# Fitting a minibinder to the strands of a BclA domain

A tyrosine on one of the target's strands offers its broad ring to the first helix of a 72-residue minibinder, while a binder strand pairs with the target's backbone nearby. The target is a BclA C-terminal domain-containing protein from Bacillus. All structures and effects on binding described here were computed, and none has been tested experimentally.

Target sequence: MFVGAGQAIPLANNAVINGTAISHVPGSTDIILAPNQTYYASYESSTNLGQNNQGSVILELQLNGNLILGTQSEYNGLQNLAITTSSRFSLSSGIVFNTGNDPNILTLVNTSGHAITAEGTNVSVIKLQ

Starting binder: QPKTFASFGAMLRFLRNFVRSLMEALYGDDENETTAEMQAKIAANLREMKEYLPGAGFIFAADWDPKPRRSQ

Predicted complex (target, then binder):
Amino acid sequence: MFVGAGQAIPLANNAVINGTAISHVPGSTDIILAPNQTYYASYESSTNLGQNNQGSVILELQLNGNLILGTQSEYNGLQNLAITTSSRFSLSSGIVFNTGNDPNILTLVNTSGHAITAEGTNVSVIKLQ
Amino acid sequence: QPKTFASFGAMLRFLRNFVRSLMEALYGDDENETTAEMQAKIAANLREMKEYLPGAGFIFAADWDPKPRRSQ
Repeated sequence: MFVGAGQAIPLANNAVINGTAISHVPGSTDIILAPNQTYYASYESSTNLGQNNQGSVILELQLNGNLILGTQSEYNGLQNLAITTSSRFSLSSGIVFNTGNDPNILTLVNTSGHAITAEGTNVSVIKLQ
Repeated sequence: QPKTFASFGAMLRFLRNFVRSLMEALYGDDENETTAEMQAKIAANLREMKEYLPGAGFIFAADWDPKPRRSQ
């Protein structure tokens, strides 16, 4: 799927869900987290440069629109759009973080500065406490 | 009684392994695996996670469906 610059990646399904602290509406970009908890979150996505011949693909987790430090992953590369073959690379990261009192919305965001493609995207979140 | 992790690093390795094992159960390429075998792997993973974190909430959200398995 194409993901625009600054856009969060929508997640089509909840393959596994347990408990009530973490919620997600299928198709939404937003994973809703209970306040004042500790979570582990990780992601993986198979990405390419979209319609660009060169540059960076950058993904990160954001909590309420703010980067969770340490979750950025990046690929810099080349592709030839005149040939049907394009390179795809997995970007992944994971972190332990805390939620505050405010509404807590976790998103996986394309911060490449341009549109990309993302396929096979997953996000895992585990409430630790 | 929940098990305890020996260190923060041990906990992180466990969590990464849990996620990896769950991904392999849901999306692995084993053409001979049945739905029942896949579900048993998922159940075993969740049981092990709950031995350490019995009250833990969990989600695995994805942009594609799990691969189908052979029926049994």

Each design added substitutions to the parent, meaning the best binder so far, and was compared with it.

## The paired strand and the helix beside it

The first design was Ile59Leu+Ala62Thr. Ile59 had rested against target Ile17, Ile22, His24 and Val125, and Ala62 against target Asn122. The pair was predicted to be neutral and was not kept. Leucine traded packing with target Val125 for Asn14 and Ile31, while threonine kept alanine's contacts, suggesting an even exchange.

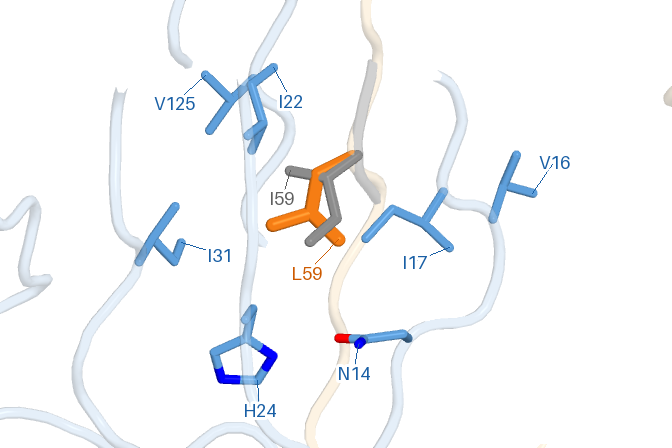
Ile59Leu is shown with the old side chain gray, the new one orange, and target residues, including Ile17, Ile22 and Val125, blue. Here and below, any dashes link polar atoms that lie close in one sampled model; the text follows the consensus of the predictions, so the two can differ.

Leu15Phe+Phe60Tyr changed a leucine lying on target Tyr40, Ile126 and Leu128, and a ring touching target Asn122. The modelled interface deteriorated. Both residues kept their partners and Tyr60 added target Ala15, so the contacts do not explain the decline.

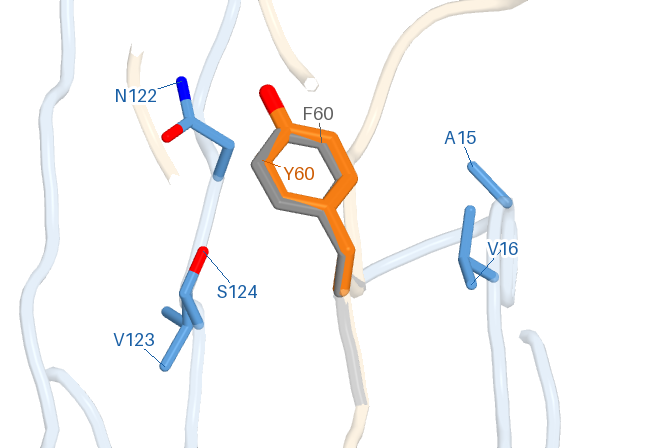
Phe60Tyr is shown beside target Ala15, Val16 and Asn122.

Phe58Tyr+Ile59Val altered the ring against target Val16 and Ile126 and shortened its neighbor beside target Ile17. The design scored about level with the parent, which stayed. Val59 lost packing with target His24 and Val125, perhaps offset by Tyr58 reaching target Asn18 and binder Phe60 finding new partners.

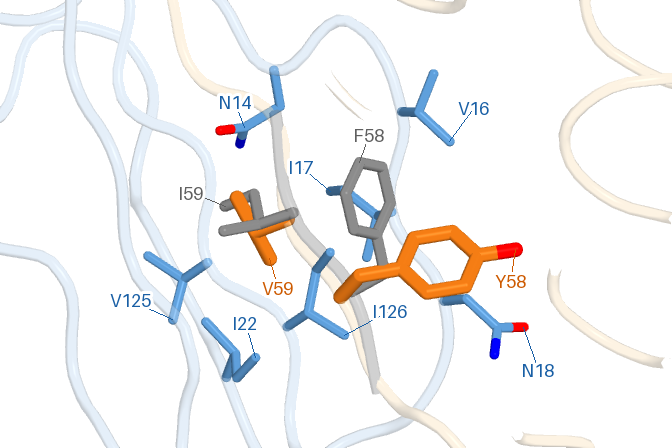
Phe58Tyr+Ile59Val is shown with target Val16, Ile17, Asn18 and Ile126.

In Gly57Glu+Phe60Leu, the glycine had offered only a backbone hydrogen bond to target Lys127, and the phenylalanine had leaned on target Asn122. The modelled interface improved, and this became the parent. Glu57 lay against target Gly19 and Lys127 and hydrogen-bonded to the backbone of Thr20 and Ala21, while Leu60 touched target Ala15. A carboxylate anchoring that loop is a plausible cause, though neither substitution was tested alone.

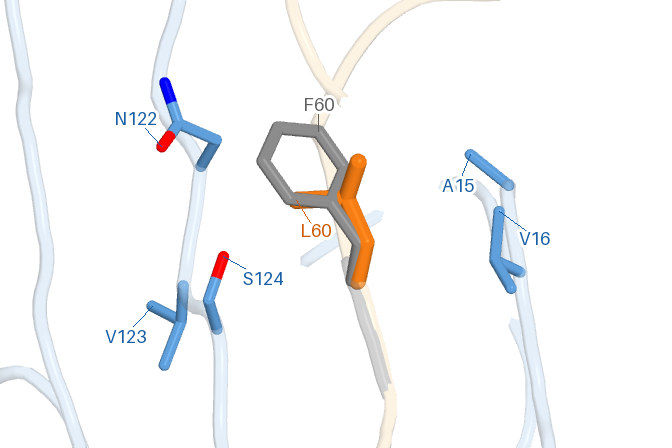
Phe60Leu is shown near target Ala15, Val16 and Asn122.

Leu15Glu+Ala62Ser replaced the leucine on target Tyr40 and Leu128 and the alanine on target Asn122. It was predicted to be strongly deleterious. Glu15 hydrogen-bonded to target Ser42 and Ser124 but left Leu128, and Ser62 lost alanine's packing. The new bonds probably could not repay the cost of stripping water from a charge in a largely nonpolar patch.

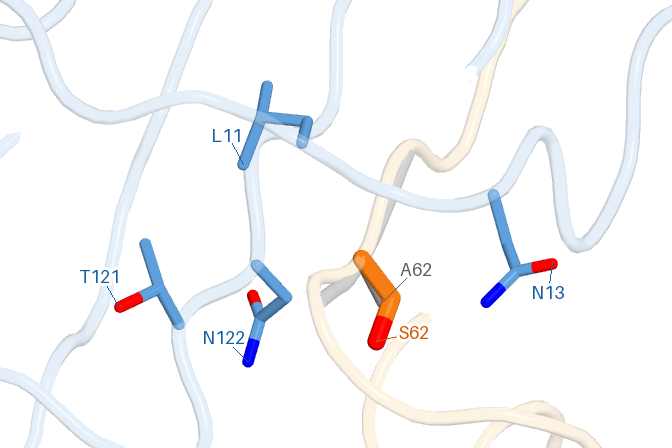
Ala62Ser is shown with target Asn13 and Asn122.

Leu15Phe+Glu57Ile changed the same leucine along with the glutamate bonded to target Thr20 and Ala21. The design was far inferior by the score. No reliable binding arrangement emerged, leaving no contacts to interpret, although an isoleucine side chain cannot make glutamate's hydrogen bonds.

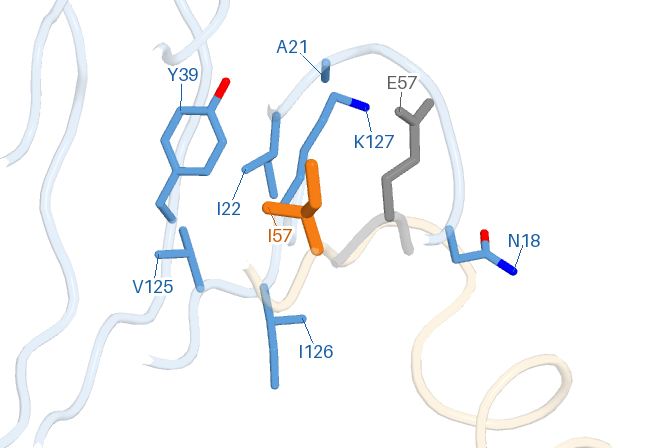
Glu57Ile is laid onto the parent's pose near target Ala21 and Lys127.

## The end of the strand and the following loop

Val19Asn+Ala61Thr put polar groups where valine had touched target Ser124 and alanine target Leu11. The combination was expected to hurt. Asn19 hydrogen-bonded to target Ser42 and Ser124, and Thr61 to the backbone of target Val123. Here too, bonding to the serines may have been a poor trade for nonpolar packing.

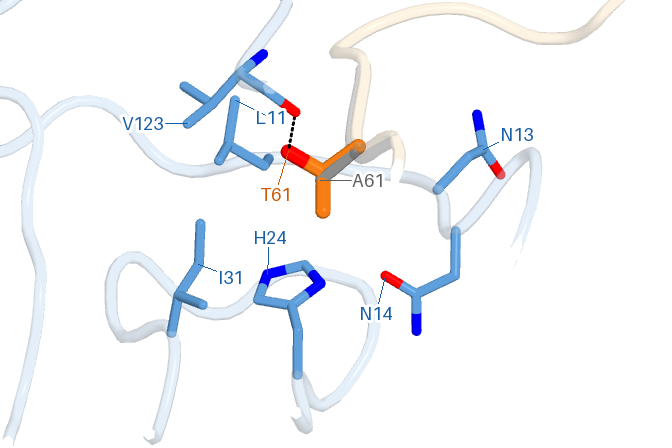
Ala61Thr is shown among target Leu11, His24 and Val123.

Next came Ala61Leu+Asp63Glu, changing the alanine on target Leu11 and an aspartate bonded to the backbone of target Gly120 and Thr121. The predicted effect was neutral. Leu61 gained target Asn14, His24, Ile31 and Val123 as packing partners. Glu63 kept the bonds but approached target Glu119, where repulsion may have cancelled any gain.

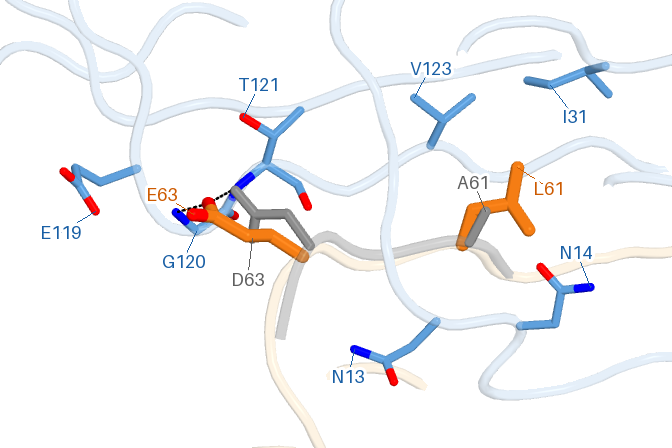
Ala61Leu+Asp63Glu is shown with target Asn14, Ile31, Glu119 and Thr121.

Phe58Tyr+Asp63Phe replaced that aspartate and the ring on target Val16, Asn18 and Ile126. The modelled interface deteriorated. Tyr58 kept the same partners, while Phe63 touched target Met1, Glu119 and Thr121 without side-chain hydrogen bonds. Since Tyr58 had appeared in a neutral design, losing those bonds is the likelier cause.

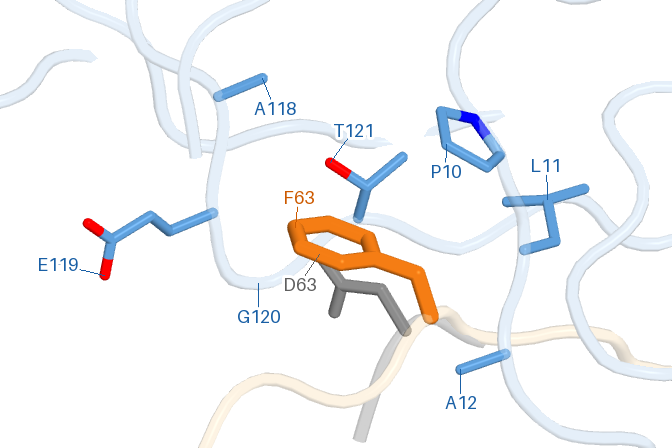
Asp63Phe is shown beside target Glu119, Gly120 and Thr121.

## The first helix, the strand and the tail

Leu12Ile+Arg16Ala changed two helix residues near target Tyr40, which the leucine had pressed against and the arginine only grazed. The modelled interface was about as good as before. Both replacements made only glancing contact, suggesting that these positions contribute little.

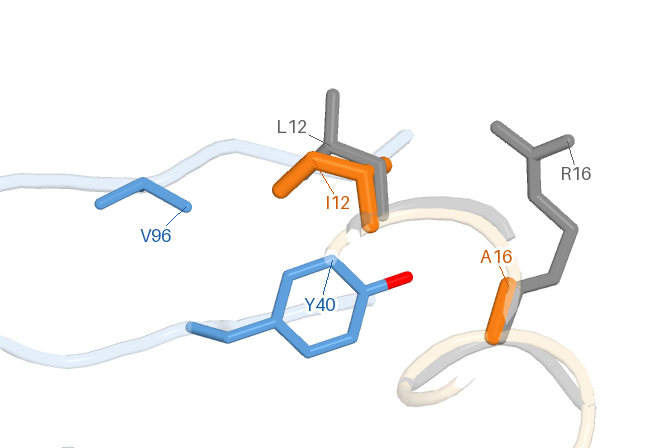
Leu12Ile+Arg16Ala is shown with target Tyr40 and Val96.

Ile59Leu+Asp65Pro revisited the isoleucine on target Ile17 and Ile22 and replaced an aspartate hydrogen-bonded to target Asn13. It was predicted to be neutral, leaving the parent unchanged. Leu59 again reached target Asn14 and Ile31. Pro65 rested on target Asn13, which gained bonds to the backbone of binder Ala62 and Asp63 but lost that to Trp64, apparently a balanced trade.

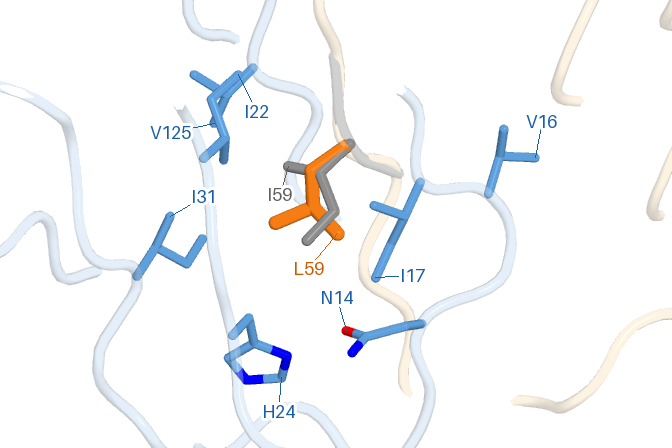
Ile59Leu is shown among target Asn14, Ile17, Ile22 and Ile31.

Met23Arg+Asp65Pro combined the same tail substitution with a change to a methionine lying on target Asn122. The design was superior by the score and became the parent. Arg23 formed a salt bridge with target Glu44 and a hydrogen bond with Asn122, while Pro65 merely brushed target Asn13. Given proline's earlier neutral pairing, the new charge pair probably mattered more, though it was not isolated.

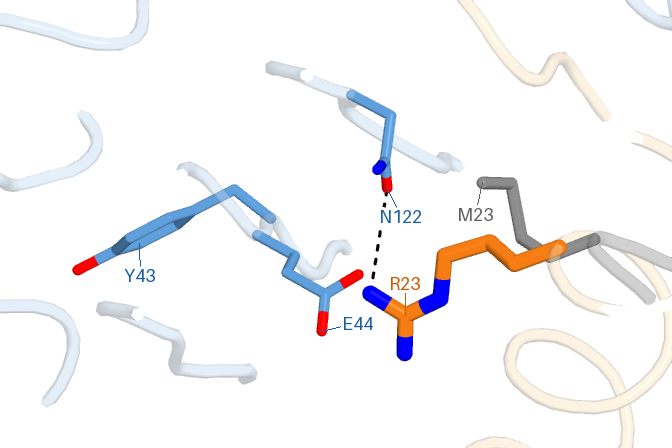
Met23Arg is shown with target Tyr43, Glu44 and Asn122.

In Tyr27Met+Leu60Val, the tyrosine had skimmed target Ala15, and the leucine's backbone had paired with target Ala15 and Val16. The substitutions were expected to hurt. Val60 added packing there, but Met27 found no lasting contact, and binder Ala62 and Asp63 lost their bonds to the side chain of target Asn13, a possible reason.

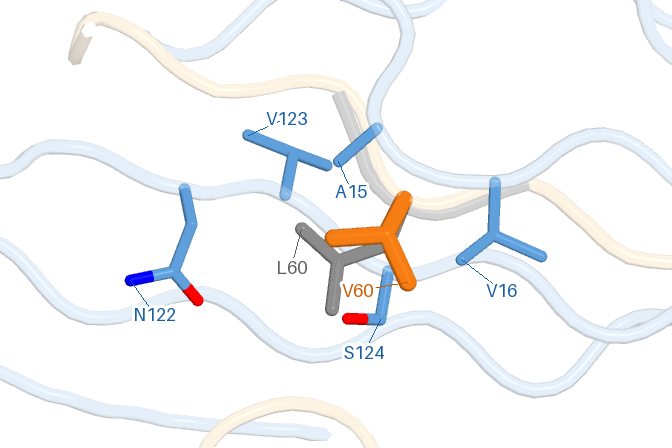
Leu60Val is shown beside target Ala15 and Val16.

Arg23Gln+Ala62Ile exchanged the arginine paired with target Glu44 and the alanine against target Asn122. The modelled interface deteriorated sharply. Gln23 still bonded to target Asn122 but had no salt bridge, and Ile62 spread onto target Asn13 and Ala15. The lost charge, the added bulk or both could be responsible.

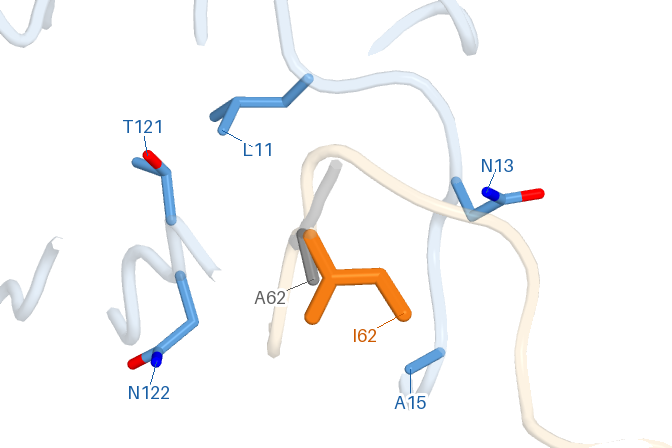
Ala62Ile is shown with target Asn13, Ala15 and Asn122.

Phe8Tyr+Glu57Leu altered the ring on target Val96 and the glutamate bonded to target Thr20 and Ala21. It was predicted to be deleterious. Tyr8 made only faint contact, and Leu57 touched target Ala21 and Lys127 without bonding to the loop. Both designs with a branched nonpolar residue here fell behind, consistent with those bonds being useful.

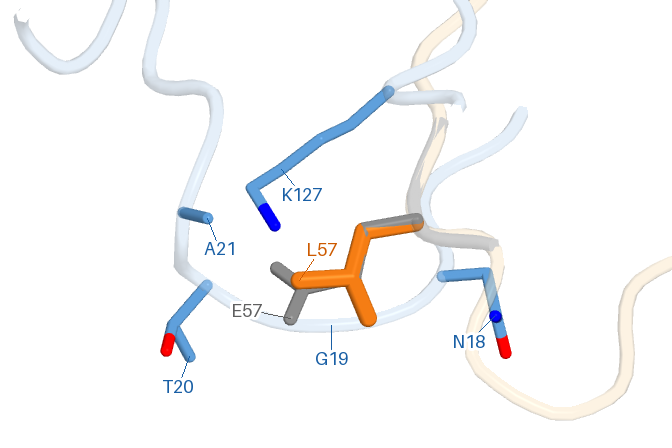
Glu57Leu is shown near target Thr20, Ala21 and Lys127.

## Around target Val16 and Ile126

Leu22Met+Met49Leu changed a first-helix leucine with no stable target contact in the parent and a second-helix methionine on target Ile126. The pair was predicted to be beneficial and was carried forward. Met22 reached target Val16, and Leu49 kept methionine's partner. Binder Ile42 and Leu46 also met target Val16 and Asn18, respectively, suggesting that both helices sat more snugly.

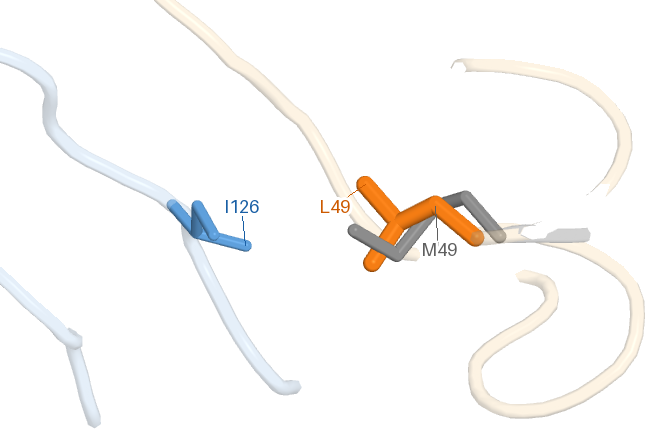
Met49Leu is shown against target Ile126.

Phe8Asn+Leu15Tyr replaced the ring on target Val96 and the leucine on target Tyr40, Ile126 and Leu128. It was expected neither to help nor to hurt, and was not kept. Asn8 lost steady contact, while Tyr15 retained leucine's partners. Position 15 therefore seems able to hold a ring, at least in this parent.

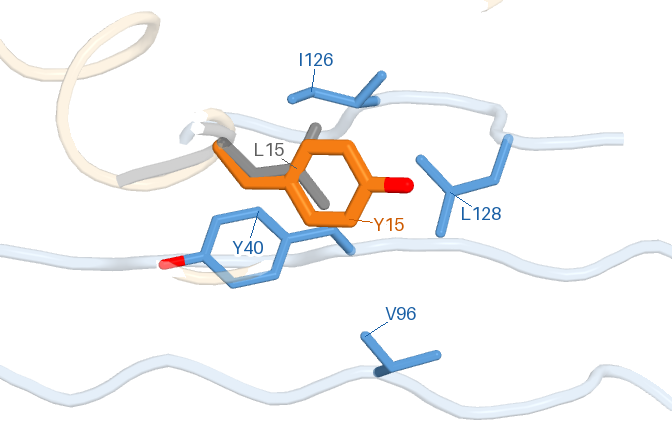
Leu15Tyr is shown with target Tyr40, Ile126 and Leu128.

Phe58Leu+Ala61Tyr shrank the residue on target Val16, Ser124 and Ile126 and enlarged the one on target Leu11 and His24. By the score, it was far inferior. Leu58 lost target Val16 and Ser124, while Tyr61 extended to target Ala12, Asn13, Thr121 and Asn122. Binder Leu15, Val19 and Arg23 also lost contacts, so the redistributed bulk may have unseated the helix.

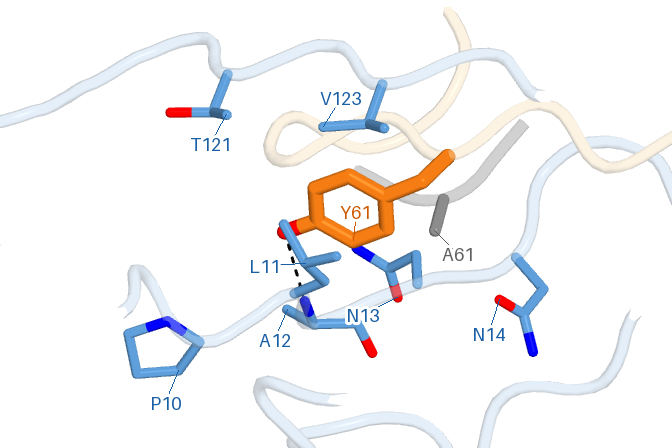
Ala61Tyr is shown among target Leu11, Ala12, Asn13 and Val123.

## The interface as a whole

The best design carried Leu22Met+Met23Arg+Met49Leu+Gly57Glu+Phe60Leu+Asp65Pro. It was far superior to the start by the score, and its interface was predicted with confidence.

Final binder: QPKTFASFGAMLRFLRNFVRSMREALYGDDENETTAEMQAKIAANLRELKEYLPGAEFILAADWPPKPRRSQ

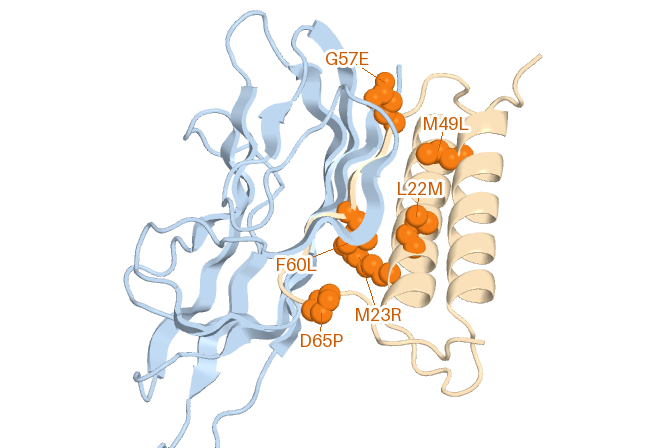
The final complex is shown with the target pale blue, the binder pale orange, and side chains that differ from the start as orange spheres.

The predictions favor a binder whose residues 57 to 62 pair with the target's backbone, with side-chain hydrogen-bond acceptors at both ends: glutamate at 57 for target Thr20 and Ala21, and aspartate or glutamate at 63 for target Gly120 and Thr121. Between them, they favor an aromatic ring at 58, an aliphatic residue at 59, leucine at 60 and alanine at 61 and 62, though Leu61 and Thr62 were tolerated.

On the helices, they favor arginine at 23 facing target Glu44, and nonpolar packing from 15, 19, 22 and 49 over target Tyr40, Val16 and Ile126. Binder positions 8, 12 and 16 appear permissive. Because substitutions came in pairs, the choices to avoid remain inferences: a charge at 15, a polar residue at 19, nonpolar replacements at 57 or 63, and tyrosine at 61 or isoleucine at 62.